# Minibinder variants against a PRORP repeat region

The target is the pentacotripeptide-repeat region of a PRORP domain-containing protein from rosids. Its site is a long, mostly helical surface with both hydrophobic and polar patches.

Target sequence: MYMKCGDADSARKLFDKMPVKNAISWNSMIFGLVQQGQFNEALHVFHDMQRIGLRPGNVTLVAVLNSCSNLGKLELGKWVYAYIDKNQIKADGFIGNALVDMYTKCGSTEQAFGVFQRMECKDVFSYTAMIVGFTMNGEAERALDIFAEMMMVGIKPDEVTLLAFFLHVVMQKW

Starting minibinder, 68 residues: DDDDDDDDDALRSLQRQQRRSHALSVIREGAKRASGNDSAREAYASIISRYMGSISDDMKDEVLEALQ

Predicted structure:
Amino acid sequence: MYMKCGDADSARKLFDKMPVKNAISWNSMIFGLVQQGQFNEALHVFHDMQRIGLRPGNVTLVAVLNSCSNLGKLELGKWVYAYIDKNQIKADGFIGNALVDMYTKCGSTEQAFGVFQRMECKDVFSYTAMIVGFTMNGEAERALDIFAEMMMVGIKPDEVTLLAFFLHVVMQKW
Amino acid sequence: DDDDDDDDDALRSLQRQQRRSHALSVIREGAKRASGNDSAREAYASIISRYMGSISDDMKDEVLEALQ
Repeated sequence: MYMKCGDADSARKLFDKMPVKNAISWNSMIFGLVQQGQFNEALHVFHDMQRIGLRPGNVTLVAVLNSCSNLGKLELGKWVYAYIDKNQIKADGFIGNALVDMYTKCGSTEQAFGVFQRMECKDVFSYTAMIVGFTMNGEAERALDIFAEMMMVGIKPDEVTLLAFFLHVVMQKW
Repeated sequence: DDDDDDDDDALRSLQRQQRRSHALSVIREGAKRASGNDSAREAYASIISRYMGSISDDMKDEVLEALQ
């Protein structure tokens, strides 16, 4: 007896589960969700990506850290940092900046500062993230110390840096 | 490790998003702290006016929404 094969169901399941095609789609989907501010959805897609054994690229790691930052998900952010360290990815440049931003937004200014101090490739974002982080967490004198260091090493403040600095200084006078 | 260096535009875009978030957070906090004091409101308005003169038109719209 010959059974008529319903291959449409099987082909659809195989198509949906083709990981090679999905690697680029997964990274692009997470990036797009984060750009749209859909942080919880991005984290859900990230968990699914990991379940099927796909290795996240640097764009995905930063997108996930930004999601943790905006949602205040400190424990997941710590897990991502441990993943970065375990896989010998440098916590520097864009990744270092994303870690600093995540820790400051989650209220962990000591761990943010630890990452910041170890970074070799600091830029205007690195310094501004620390200044804003210390300011928003009530550590006014440390924010000023970071601003002074920024000037001493010759990194030019941008308009966001100056906004944070002037608002901080003026509001202390009250 | 080098295969993600070609994603520099995406990384810059993600970082830019967080940089805008820094500005808006500071603006909202400043507005909150300035709301009960006339001298603070004048100082705040001066700083915001100077900042508004230095940013793009789409960022100006976001700042105006944050000030509401």

All structures and outcomes here come from computation, and none has been checked by experiment. Each variant is built on and compared with the baseline, the best design so far. Mutations are always in the binder.

## I47V

Binder I47, in helix 2, rests against target F166, L167 and V170. Predicted affinity is essentially unchanged with valine, and the starting design remains the baseline. V47 reaches only F166, so the extra methyl group of isoleucine seems to add little.

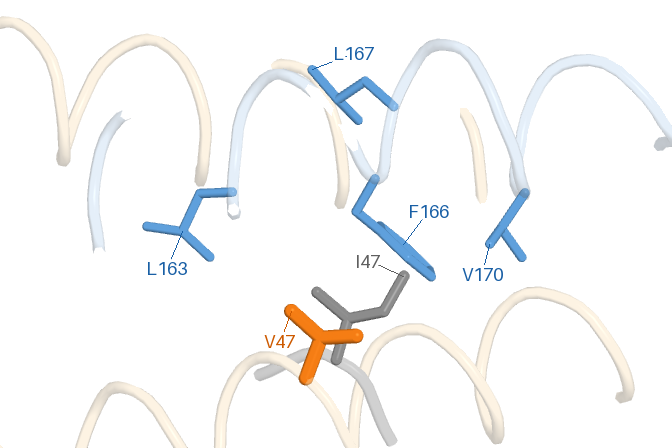
I47V beside target L163, F166, L167 and V170, with the old side chain gray, the new one orange and target residues blue. Throughout, dashed lines are the polar contacts of just the one model drawn; the text follows the consensus of the predictions, so the two can differ.

## L11G+R33M+A40S

In helix 1, binder L11 contacts target V59, V62 and F94, and R33 meets target M171. In helix 2, A40 touches target W174. The variant is a predicted loss and is dropped. M33 keeps its partner, but G11 and S40 make almost no contact. Glycine removes hydrophobic packing and favors helices poorly, making L11G a plausible, though unisolated, cause.

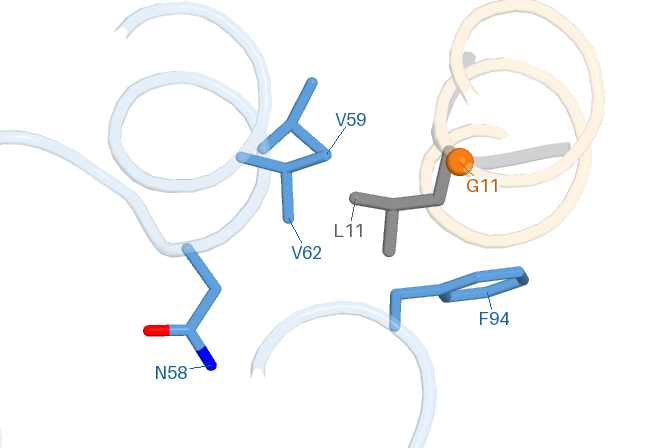
L11G with target N58, V59, V62 and F94.

## Q15R+V26L+I47V

In helix 1, binder Q15 lies against target F94 and F125 and hydrogen-bonds to N97, while V26 contacts target V132, L163, A164 and L167. Binder I47 meets target F166, L167 and V170. Predicted affinity is higher, and all three mutations enter the baseline.

R15 keeps the aromatic contacts without the hydrogen bond, L26 trades target L167 for T135, and V47 retains isoleucine's partners. Since I47V alone is neutral, the gain probably comes from leucine fitting its hydrophobic patch better, arginine lying against the rings, or both.

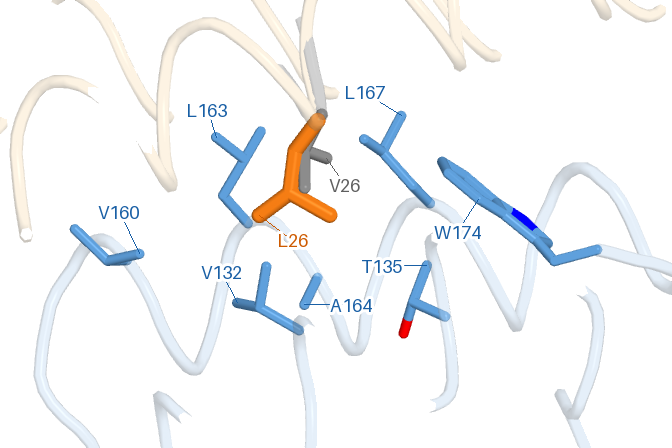
V26L among target V132, T135, L163, A164 and L167.

## S21R

Binder S21, in helix 1, hydrogen-bonds to target K105. Arginine lowers predicted affinity, so serine stays. R21 instead bonds to the backbone of target V34 and Q35 and touches F39. These contacts apparently cannot offset losing the serine bond and placing a positive charge near a lysine.

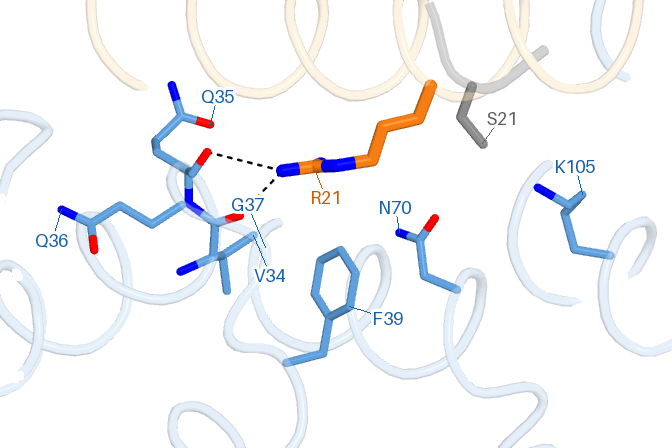
S21R with target V34, Q35, F39 and K105.

## S13P+I27V+Y51D

Binder S13 touches target F31 and hydrogen-bonds to Q35. Further along helix 1, I27 meets target L163, while Y51 in helix 2 contacts target E159 and L163. A large predicted loss leaves the baseline in place. P13 lacks the hydrogen bond, and V27 and D51 only graze the target. Proline may distort the helix, the smaller residues may uncover L163, and aspartate may repel E159, but these effects cannot be separated.

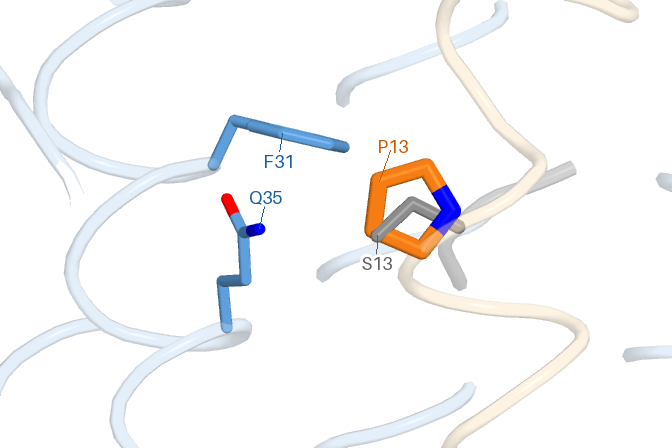
S13P beside target F31 and Q35.

## L14F+R19N+L26I

In helix 1, binder L14 contacts target F31, V62 and A63, and R19 lies on target F125 and V160 with a salt bridge to D158. Binder L26 meets target V132, T135, L163 and A164. Predicted affinity is lower, and none of the mutations is kept. F14 adds target V34 and I26 keeps leucine's partners, but N19 retains only F125. The missing salt bridge is a likely cause, although the altered hydrophobic shapes may also matter.

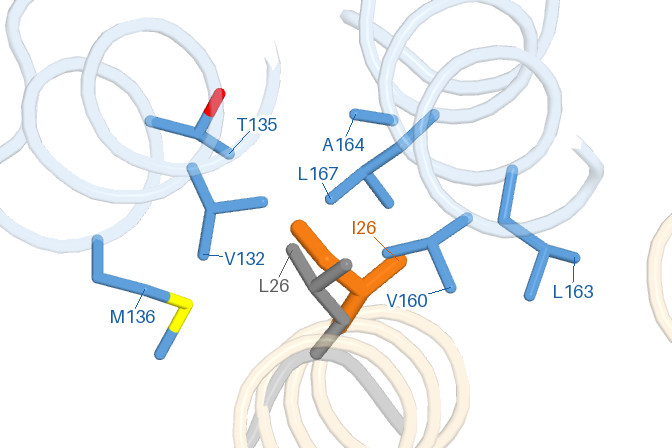
L26I among target V132, T135, L163 and A164.

## Y44F

Binder Y44, in helix 2, sits against target L167 and M171. The result is a predicted gain, and F44 joins the baseline. Its partners are the same, so the contacts alone do not explain the gain. Removing the hydroxyl may spare the cost of burying a polar group against nonpolar side chains.

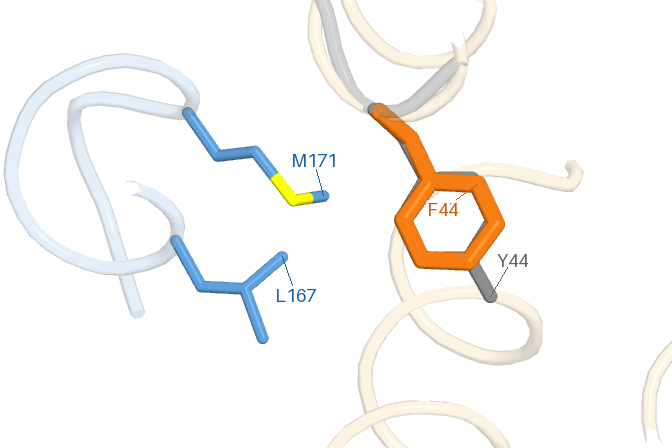
Y44F with target L167 and M171.

## A40L

Binder A40 now only brushes target M171. With leucine, predicted affinity is lower, so alanine stays. L40 settles against M171, but binder I27, A43 and V47 lose contact with target L163, V170 and L167, respectively. The added bulk may displace neighboring packing.

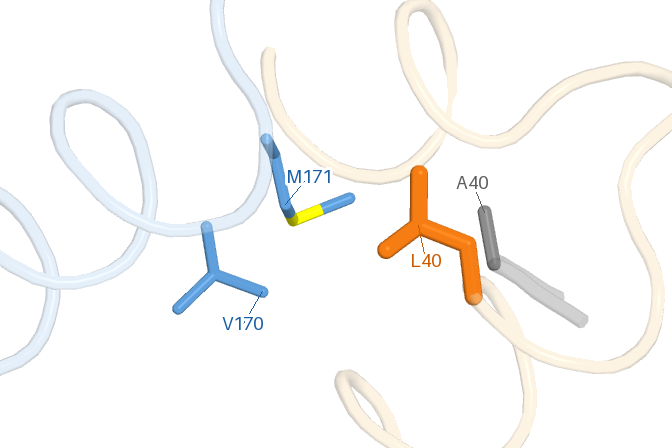
A40L near target V170 and M171, with the old binder laid onto the new pose.

## D1N+S21R+A40L

Binder D1, in the terminal loop, has no stable target contact. S21 bonds to target K105, and A40 scarcely reaches target M171. Predicted affinity is much lower, and the baseline stands. N1 remains free, R21 exchanges K105 for target F39 and the V34 backbone, and L40 meets target V170 and W174. S21R and A40L each give a predicted loss alone, so their penalties probably accumulate.

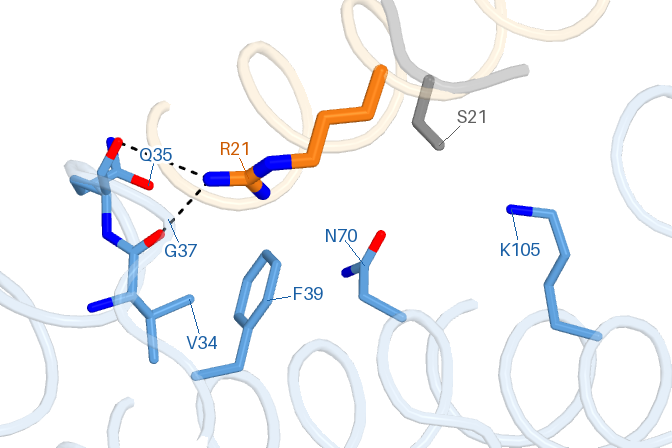
S21R near target V34, Q35, F39 and K105.

## D58E

Binder D58, in helix 3, makes no lasting contact with the target. Predicted affinity stays about level, and the mutation is not adopted. E58 is also off the interface, which probably explains why a swap that preserves charge matters little.

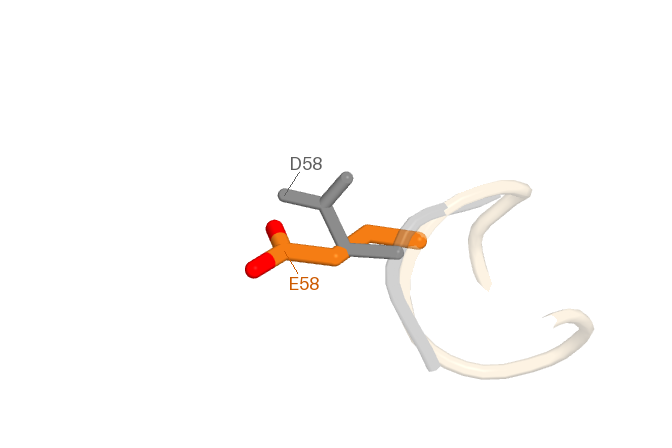
D58E, with no target residue close enough to draw.

## S13A+Q18M+F44V

Binder S13 contacts target F31 and Q35, Q18 in the same helix touches target D101, and F44 meets target L167 and M171. This combination gives a predicted loss and is set aside. A13 loses the Q35 hydrogen bond, M18 adds target A98, and V44 no longer reaches M171. Losing the ring may be costly, as may placing a nonpolar methionine beside charged D101.

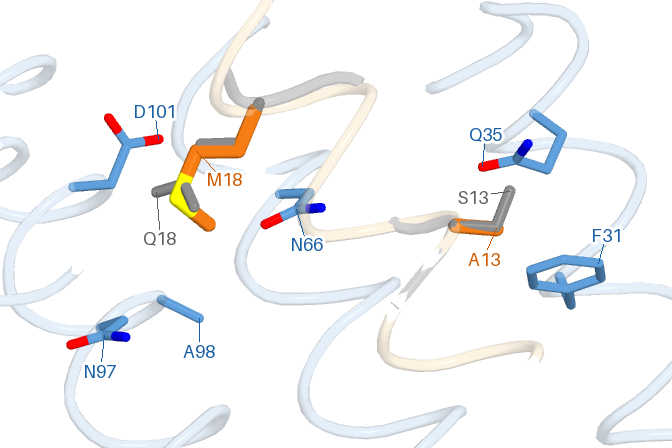
Q18M and S13A with target F31, Q35, A98 and D101.

## S25E+L26R+E29D

Binder S25 and E29, in helix 1, both touch target M136, and L26 contacts target T135, L163 and A164. The predicted loss is large, and the baseline is retained. The binder cannot be placed reliably, so its new contacts are unknown. A charged arginine in leucine's hydrophobic patch is a reasonable suspect, though the acidic replacements could contribute.

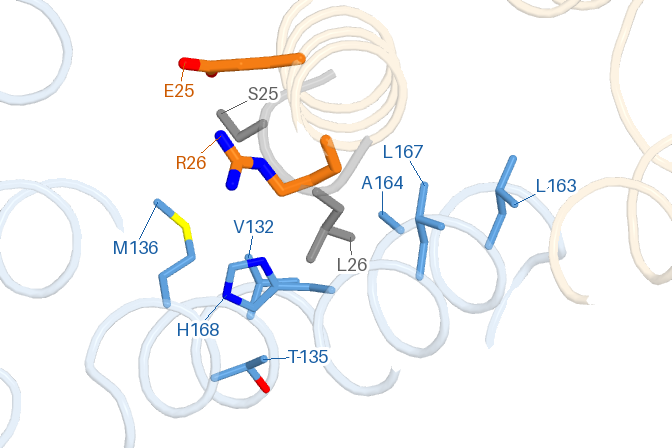
L26R and S25E with target T135, M136, L163 and A164.

## S13A+R19H+S39E

Binder S13 contacts target F31 and Q35. R19 lies along target F125, T128 and V160, with a hydrogen bond to T128 and a salt bridge to D158. Binder S39, in helix 2, has no steady partner. Predicted affinity is lower, and the variant is discarded.

A13 keeps only F31, and E39 reaches target W174. H19 preserves the packing but loses the T128 bond and replaces the salt bridge with a hydrogen bond. As with R19N, lost charge pairing may be responsible.

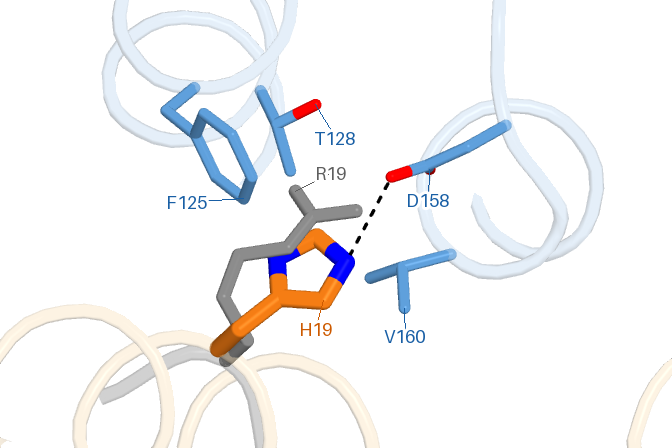
R19H with target F125, T128, D158 and V160.

## S13A

Binder S13, which touches target F31 and hydrogen-bonds to Q35, now changes alone. There is no appreciable shift in predicted affinity, and the baseline keeps serine. A13 holds F31 without the bond, suggesting that the bond is dispensable and that the earlier losses involving S13A stem from the accompanying mutations.

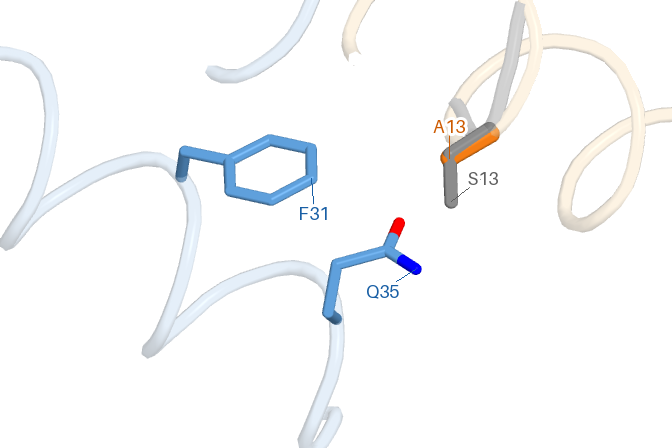
S13A beside target F31 and Q35.

## F44T

Binder F44 rests on target L167 and M171. Threonine brings a large predicted loss and is not kept. T44 only skims target L167 and V170, while binder V47 loses target V170 and binder R50 loses target F166. Together with the tyrosine and valine variants, this suggests that the position needs a large nonpolar side chain.

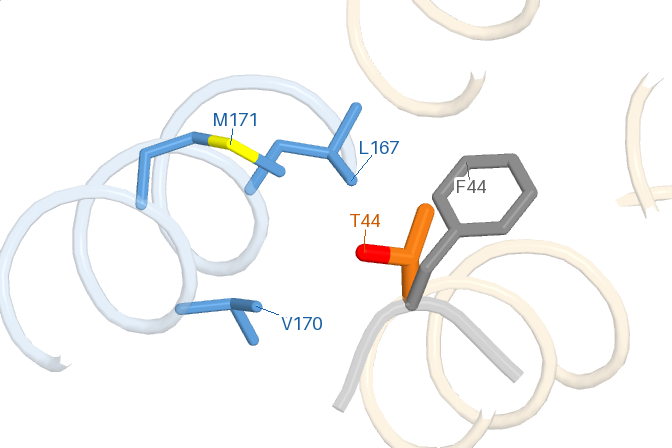
F44T with target L167, V170 and M171.

## The best design: Q15R+V26L+Y44F+I47V

This design has higher predicted affinity than the start, and its interface is modelled with confidence.

Final sequence: DDDDDDDDDALRSLRRQQRRSHALSLIREGAKRASGNDSAREAFASVISRYMGSISDDMKDEVLEALQ

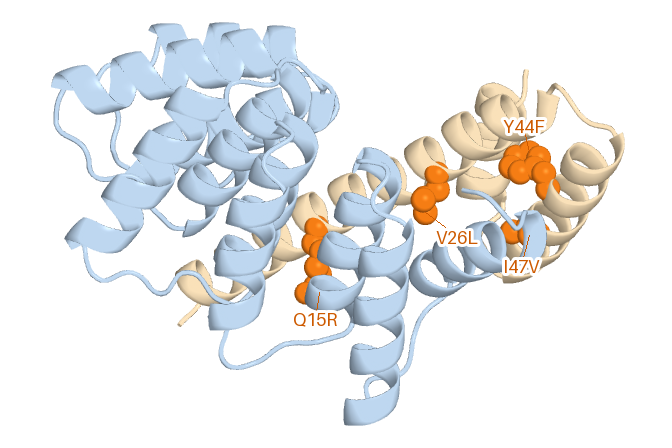
The final complex, with the target pale blue, the binder pale orange and side chains that differ from the start as orange spheres.

## What this target wants

The predictions favor a long first helix spanning the site. Binder L11 and L14 cover the hydrophobic patch around target F31, V59 and V62, and R15 lies against target F94 and F125. Further along, the preferred arrangement has arginine at binder position 19 paired with target D158, serine at 21 bonded to target K105, and leucine at 26 against target L163 and A164. Of these, only position 21 is tested alone.

On helix 2, the clearest predicted preference is phenylalanine at 44, against target L167 and M171. Binder position 40 does better small, and 47 accepts valine or isoleucine. Elsewhere, 13 tolerates alanine and 58 glutamate.

The predictions disfavor a small polar residue at binder position 44, arginine at 21 and leucine at 40. Less directly, combined mutations argue against glycine or proline within helix 1, charge at 26, losing the charge at 19, and shrinking I27 and Y51. New contacts tend not to help when they displace existing packing or polar pairs.